The target is isochorismatase, or possibly one domain of it, with this sequence: MSQGKLIYDIADFYAEIAAILRITTEELAEFESPQEAGVDSVRLLTLSEKWRKRGIDVSFMELAERPGFTAWWELLSARMPVTECEHP

Our starting binder is an antibody Fv: VH: QVQLQESGPGLVKPSETLSLTCTVSGGSVSSTDDEDGWIRQPPGKGLEWIGSILGSVLTDYNPSLKSRVTISVDTSKNQFSLKMNSMTAADTAVYYCARLQLGLQIGPDSRAYSFFAYWGQGTLVTVSS VL: QSALTQPPSVSGAPGQRVAISCTGSSANFGGSEAVHWYQQLPRTAPKLLIYGNNERPSGVPDRFSGSQSGTSASLVITGLQPEDEADYFCQSFDYPGNHKVFGTGTKVTVL

The site is mostly helical. Target V42, L44, L45, F60 and A64 offer nonpolar surface, with polar Q35 and S41 alongside, and charges at R22, D40, R43, E49 and K53. Residues are numbered sequentially along each chain, without an antibody numbering scheme. Every structure and every effect on binding here is computed rather than measured. We compare each variant with the baseline, the best design so far.

## Variant 1: heavy-chain 58 and 104

We begin with two heavy-chain mutations, L to W at position 58 and L to I at position 104. Together they are predicted to boost binding. L58 lies against target Q35, D40 and L44; the larger tryptophan spreads across P34, Q35, V39, L44, A64 and W72, and hydrogen-bonds to the V39 backbone. I104 keeps target E49 and adds L45. The broad ring plausibly matters most, though neither mutation is tested alone. Both enter the baseline.

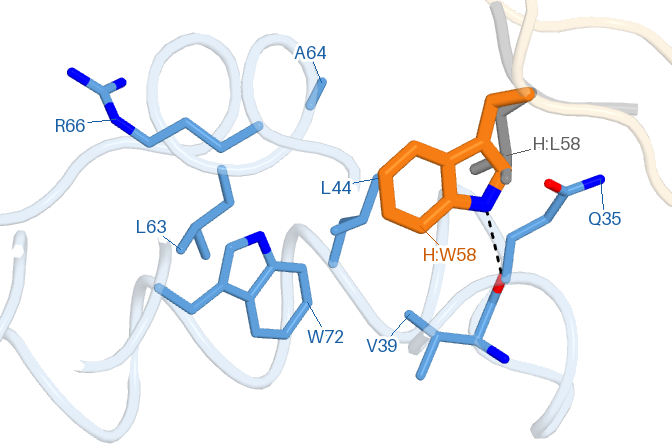
Heavy-chain L to W at position 58, old side chain gray and new orange, with target residues including Q35, V39, L44 and W72 in blue. Each close-up shows one of several predicted models, with close polar atoms joined by dashes; a bond that most other predictions lack is treated as absent in the text.

## Variant 2: heavy-chain 60 and 102

Next come heavy-chain D to K at position 60 and L to F at position 102. Computed binding is about the same. Lysine removes a negative charge near target D40, while phenylalanine keeps target S41 and trades V42 and F60 for L45. Light-chain H99 loses its hydrogen bond to target D40, so gains and losses may cancel. The baseline stays.

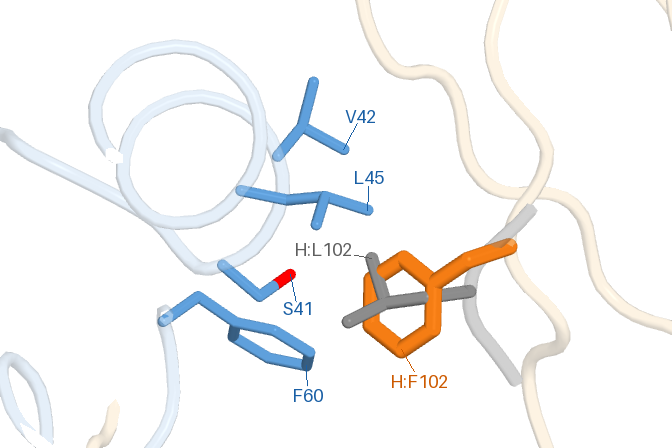
Heavy-chain L to F at position 102, with target S41, V42, L45 and F60.

## Variant 3: heavy-chain 33 and 54

Heavy-chain D to S at position 33 and L to R at position 54 leave predicted affinity essentially unchanged. Serine gives up target M61. Arginine retains the leucine's contact with target F60, adds L45 and hydrogen-bonds to S41. But the binder shifts, and heavy-chain E35 loses its own bond to that serine, suggesting an even exchange. Neither mutation is kept.

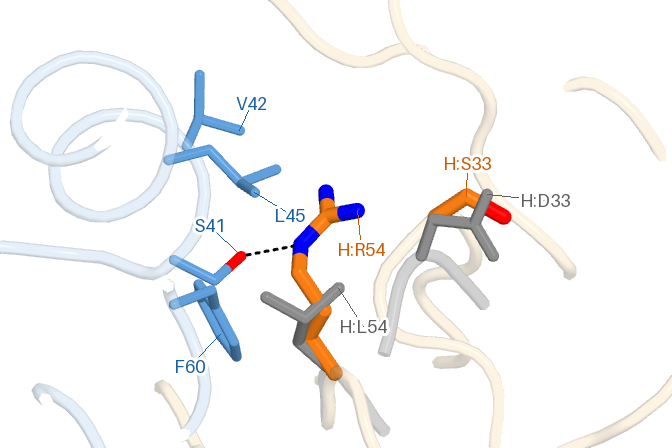
Heavy-chain L to R at position 54 and D to S at position 33, with target S41, L45 and F60, the old binder overlaid on the new pose.

## Variant 4: heavy-chain 35 and 110

With heavy-chain E to S at position 35 and S to A at position 110, computed binding goes down sharply. Two hydrogen bonds disappear, from E35 to target S41 and from S110 to target K53. Serine is probably too short to replace glutamate, and alanine has no hydroxyl. Heavy-chain W58 also loses its bond to the target V39 backbone.

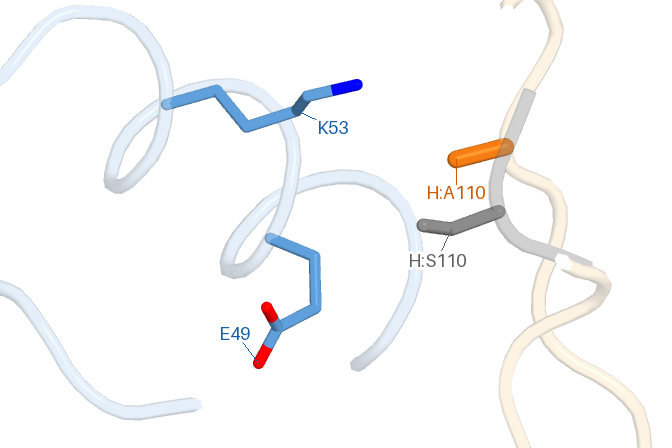
Heavy-chain S to A at position 110, with target E49 and K53.

## Variant 5: heavy-chain 35 and 102

Now take heavy-chain E to H at position 35 and L to V at position 102. The pair is predicted to destabilize the complex greatly. Histidine still hydrogen-bonds to target S41, but valine touches only L45, where leucine covers S41, V42 and F60. The binder moves, and heavy-chain W58 again loses its backbone bond. A short side chain at 102 may seat the loop poorly.

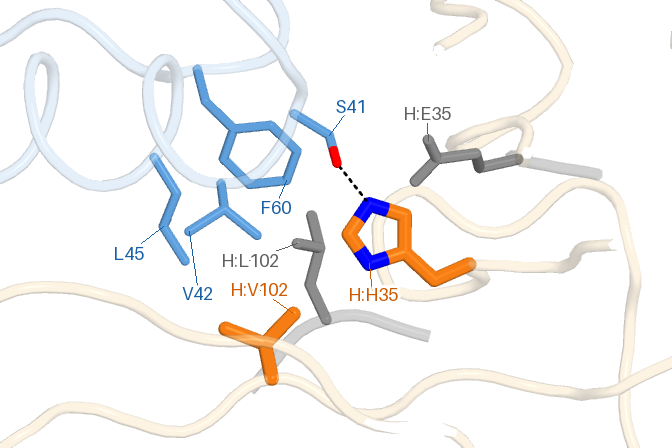
Heavy-chain L to V at position 102 and E to H at position 35, with target S41, V42, L45 and F60.

## Variant 6: heavy-chain 32, 102 and 104, light-chain 93

This variant combines heavy-chain T to Y at position 32, L to F at position 102 and I to R at position 104 with light-chain F to E at position 93. Predicted affinity holds level, and the baseline stands.

Position 32 switches from target E65 to M61. F102 keeps the leucine's partners and adds target L45, while R104 gives up L45 and forms a salt bridge with E49. Light-chain 93, however, leaves target R43 and places an acid near D40, a repulsion that may offset the gains.

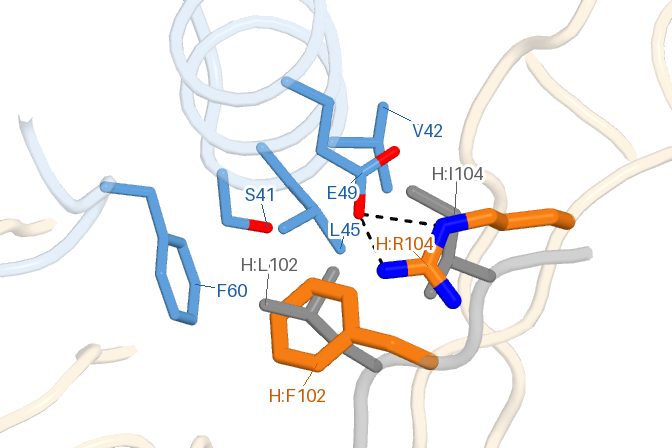
Heavy-chain L to F at position 102 and I to R at position 104, with target S41, L45, E49 and F60.

## Variant 7: heavy-chain 58, 107 and 112, light-chain 99

Here we have heavy-chain W to T at position 58, G to W at position 107 and A to W at position 112, plus light-chain H to Y at position 99. Predicted affinity is far lower. The binder cannot be placed reliably, so we have no new contacts to read. The mutations disturb the broad W58 patch and the residues meeting target K53, V42, L45 and D40, and we cannot apportion the blame.

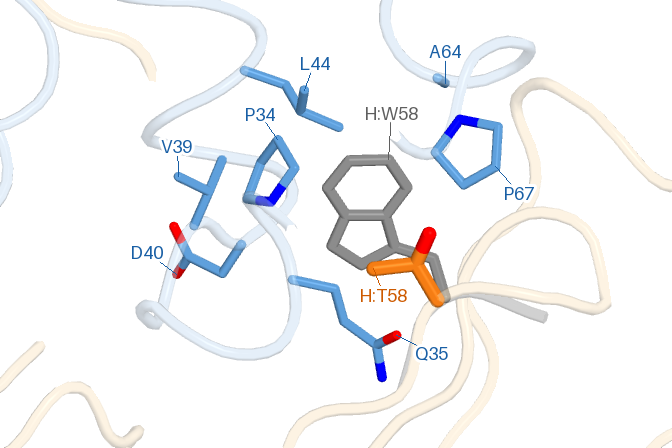
Heavy-chain W to T at position 58, overlaid on the earlier pose, with target P34, Q35, V39, L44 and A64.

## Variant 8: heavy-chain 33 and 57

Heavy-chain D to G at position 33 and V to I at position 57 make little difference to computed binding. Glycine largely lets go of target M61, although heavy-chain T32 picks it up. Isoleucine reaches target P67, where valine only grazes Q35. These look like minor trades, and neither is carried forward.

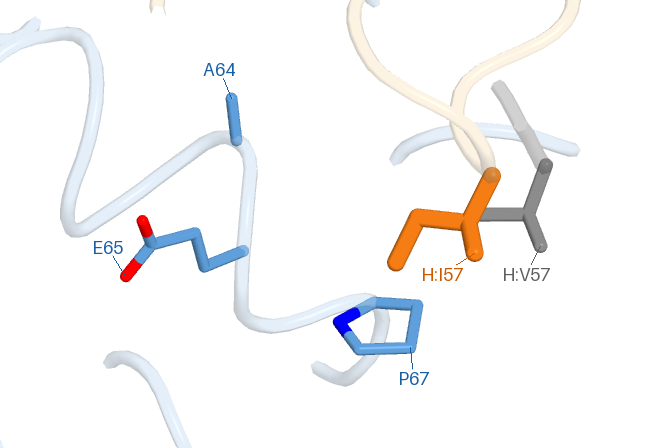
Heavy-chain V to I at position 57, with target A64, E65 and P67.

## Variant 9: heavy-chain 31, 102, 104 and 113

The heavy-chain mutations are S to A at position 31, L to K at position 102, I to T at position 104 and Y to F at position 113. They are predicted to diminish binding. Positions 31 and 113 have little contact before or after. K102 keeps target S41 but swaps V42 and F60 for L45, and T104 loses both L45 and E49. Thinner packing along this target helix is a likely cost.

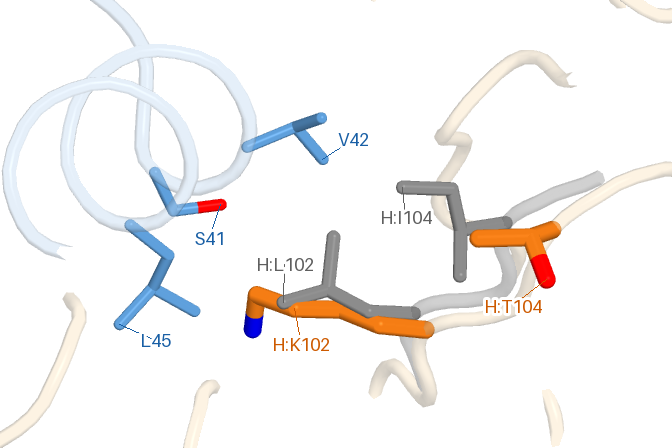
Heavy-chain L to K at position 102 and I to T at position 104, with target S41, V42 and L45, the old binder overlaid on the new pose.

## Variant 10: heavy-chain 31, 35, 104 and 112

Consider heavy-chain S to L at position 31, E to M at position 35, I to G at position 104 and A to P at position 112. Computed binding goes down. L31 finds no lasting partner. M35 rests on target S41 and V42 without the glutamate's hydrogen bond, G104 loses target L45 and E49, and P112 exchanges target L45 for T46. The binder also shifts, and the new packing apparently fails to repay those losses.

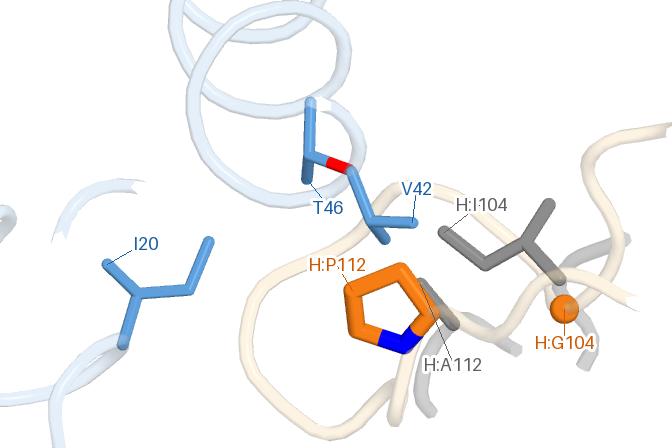
Heavy-chain A to P at position 112 and I to G at position 104, with target I20, V42 and T46, the old binder overlaid on the new pose.

## Variant 11: heavy-chain 102 and 106

Heavy-chain L to V at position 102, with I to L at position 106, is predicted to diminish binding severely. Valine loses hold of target S41, V42 and F60, while position 106 has no consistent contact either way. Hydrogen bonds to target Q35 and D40 also vanish. Both variants with V102 fare badly, which suggests that this position needs more reach.

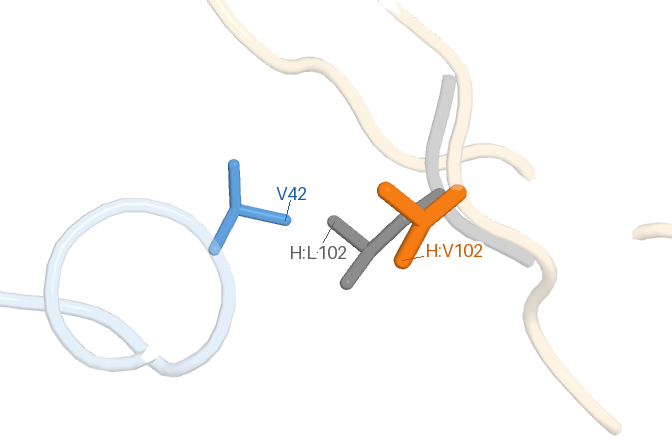
Heavy-chain L to V at position 102, with target V42, the old binder overlaid on the new pose.

## Variant 12: heavy-chain 58, light-chain 100

After heavy-chain W to N at position 58 and light-chain K to R at position 100, predicted affinity is much lower. The tryptophan's whole patch gives way to a hydrogen bond with the target A64 backbone. Arginine forms a salt bridge with target D40, which lysine only brushes. The new polar contacts seem a poor substitute for burying a large aromatic ring.

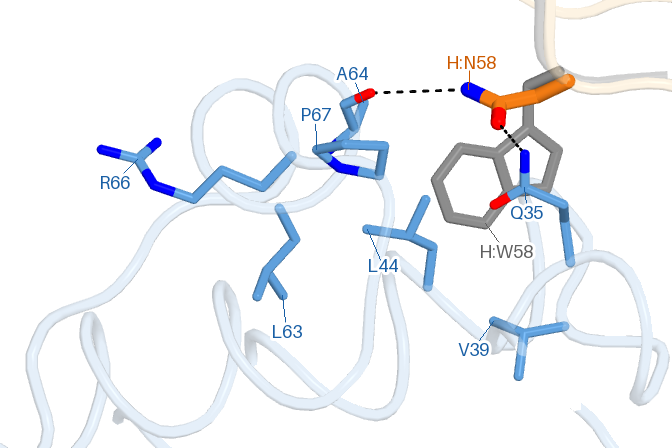
Heavy-chain W to N at position 58, with target Q35, V39, L44 and A64.

## Variant 13: heavy-chain 57, 102 and 110, light-chain 98

Next are heavy-chain V to A at position 57, L to R at position 102 and S to L at position 110, with light-chain N to T at position 98. This set is predicted to stabilize the complex, and all four join the baseline.

Position 57 still only grazes target Q35, and light-chain 98 still has no lasting contact. R102 keeps target S41 and F60, presumably through its long stem, but loses V42. L110 trades a hydrogen bond with target K53 for packing against T46 and E49. That packing may explain the gain, but no mutation is isolated.

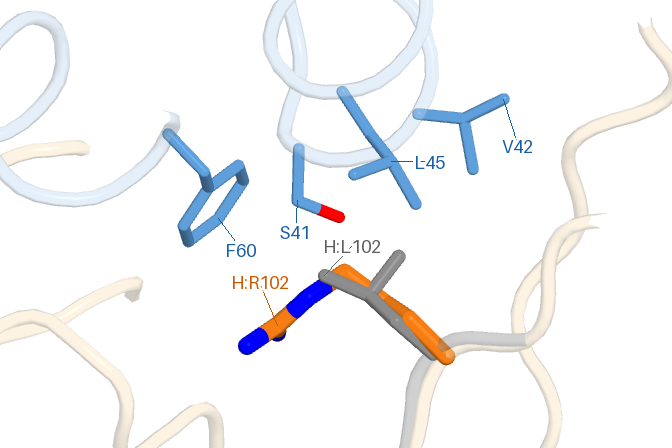
Heavy-chain L to R at position 102, with target S41, V42, L45 and F60.

## Variant 14: light-chain 31 and 95

With light-chain G to P at position 31 and Y to L at position 95, computed binding hardly moves. Position 31 loses a glancing contact with target R22. Leucine preserves the tyrosine's packing against R22 but drops its hydrogen bond to target R43, so that bond appears dispensable. We keep the baseline.

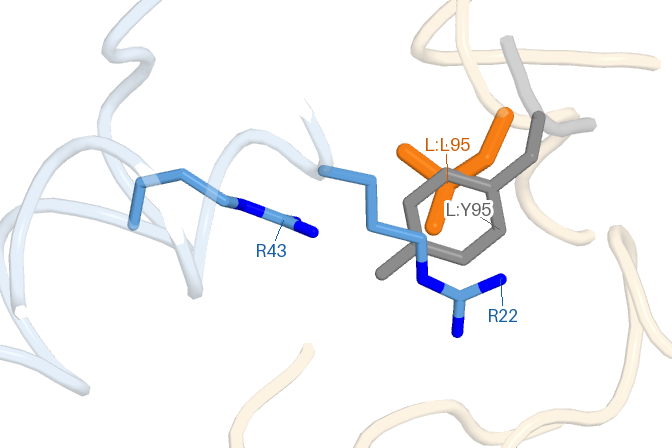
Light-chain Y to L at position 95, with target R22 and R43.

## Variant 15: heavy-chain 33 and 113

Heavy-chain D to G at position 33 and Y to V at position 113 are predicted to destabilize the complex. Glycine loosens contact with target M61, but it is tolerated in variant 8, so suspicion falls on 113. Yet tyrosine and valine both merely skim target V42. The contacts do not explain this result.

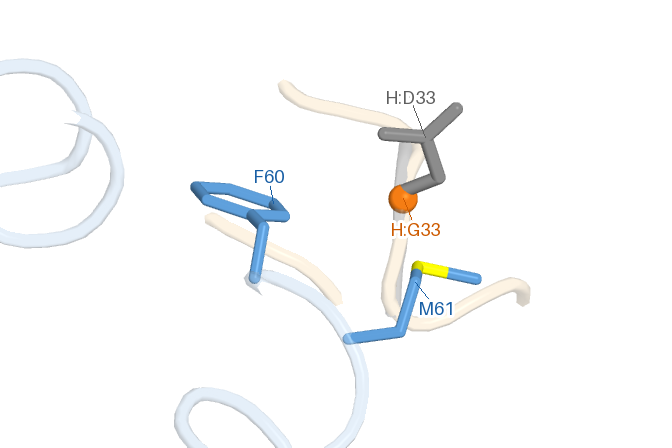
Heavy-chain D to G at position 33, with target F60 and M61.

## Variant 16: heavy-chain 33, 104 and 114, light-chain 95

Now heavy-chain D to E at position 33, I to Y at position 104 and S to N at position 114 accompany light-chain Y to S at position 95. Predicted affinity is lower. Position 33 keeps target M61, Y104 adds a hydrogen bond to target E49, and N114 gains one to target S41. But light-chain S95 nearly loses target R22 and no longer bonds to R43. Since leucine is tolerated there, lost packing may be the cost.

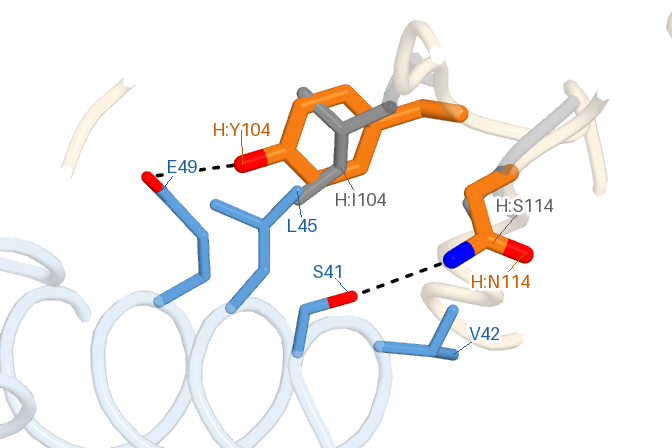
Heavy-chain I to Y at position 104 and S to N at position 114, with target S41, V42, L45 and E49.

## Variant 17: heavy-chain 113, light-chain 31

Heavy-chain Y to W at position 113 and light-chain G to I at position 31 leave computed binding about level, and neither is kept. Tryptophan, like tyrosine, only brushes target V42, while position 31 loses its faint touch on target R22. The extra bulk seems to find nothing to grip.

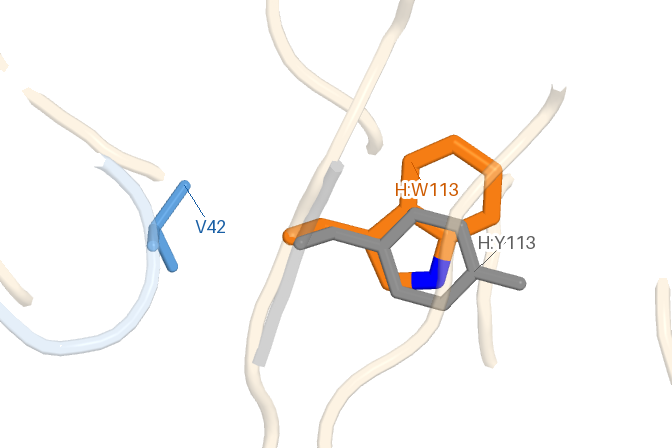
Heavy-chain Y to W at position 113, with target V42.

## What this target wants

The best design is variant 13, with predicted affinity far higher than at the start and a confidently modelled interface. It carries heavy-chain A57, W58, R102, I104 and L110, and light-chain T98.

Here is its sequence: VH: QVQLQESGPGLVKPSETLSLTCTVSGGSVSSTDDEDGWIRQPPGKGLEWIGSILGSAWTDYNPSLKSRVTISVDTSKNQFSLKMNSMTAADTAVYYCARLQRGIQIGPDLRAYSFFAYWGQGTLVTVSS VL: QSALTQPPSVSGAPGQRVAISCTGSSANFGGSEAVHWYQQLPRTAPKLLIYGNNERPSGVPDRFSGSQSGTSASLVITGLQPEDEADYFCQSFDYPGTHKVFGTGTKVTVL

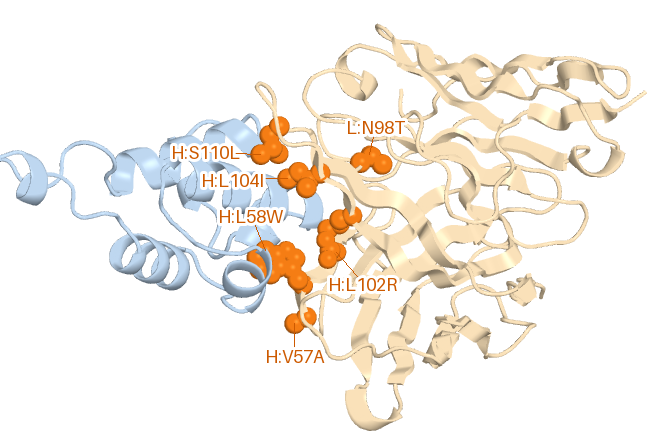
The whole final complex, target pale blue and binder pale orange, with side chains that differ from the start as orange spheres.

Because the mutations come in groups, our lessons about single positions are inferences. The predictions favor a large aromatic at heavy-chain 58, where tryptophan covers the target patch around V39, L44, A64 and W72 and bonds to the backbone. At heavy-chain 102 they favor enough length to reach target S41 and F60: leucine, phenylalanine and arginine all serve, although lysine appears in a variant with lower predicted affinity.

Along the target helix from L45 to E49, they favor nonpolar packing from heavy-chain I104 and L110. They also favor keeping heavy-chain E35 bonded to target S41, and a sizeable side chain at light-chain 95 against target R22. Further polar contacts join heavy-chain T59 to target Q35, light-chain H99 to target D40, and light-chain E33 to target R43.

The predictions argue against small polar residues at heavy-chain 58, valine at 102, and shrinking 104 or, more tentatively, 113. Here, an extra hydrogen bond or salt bridge is not expected to make up for lost packing.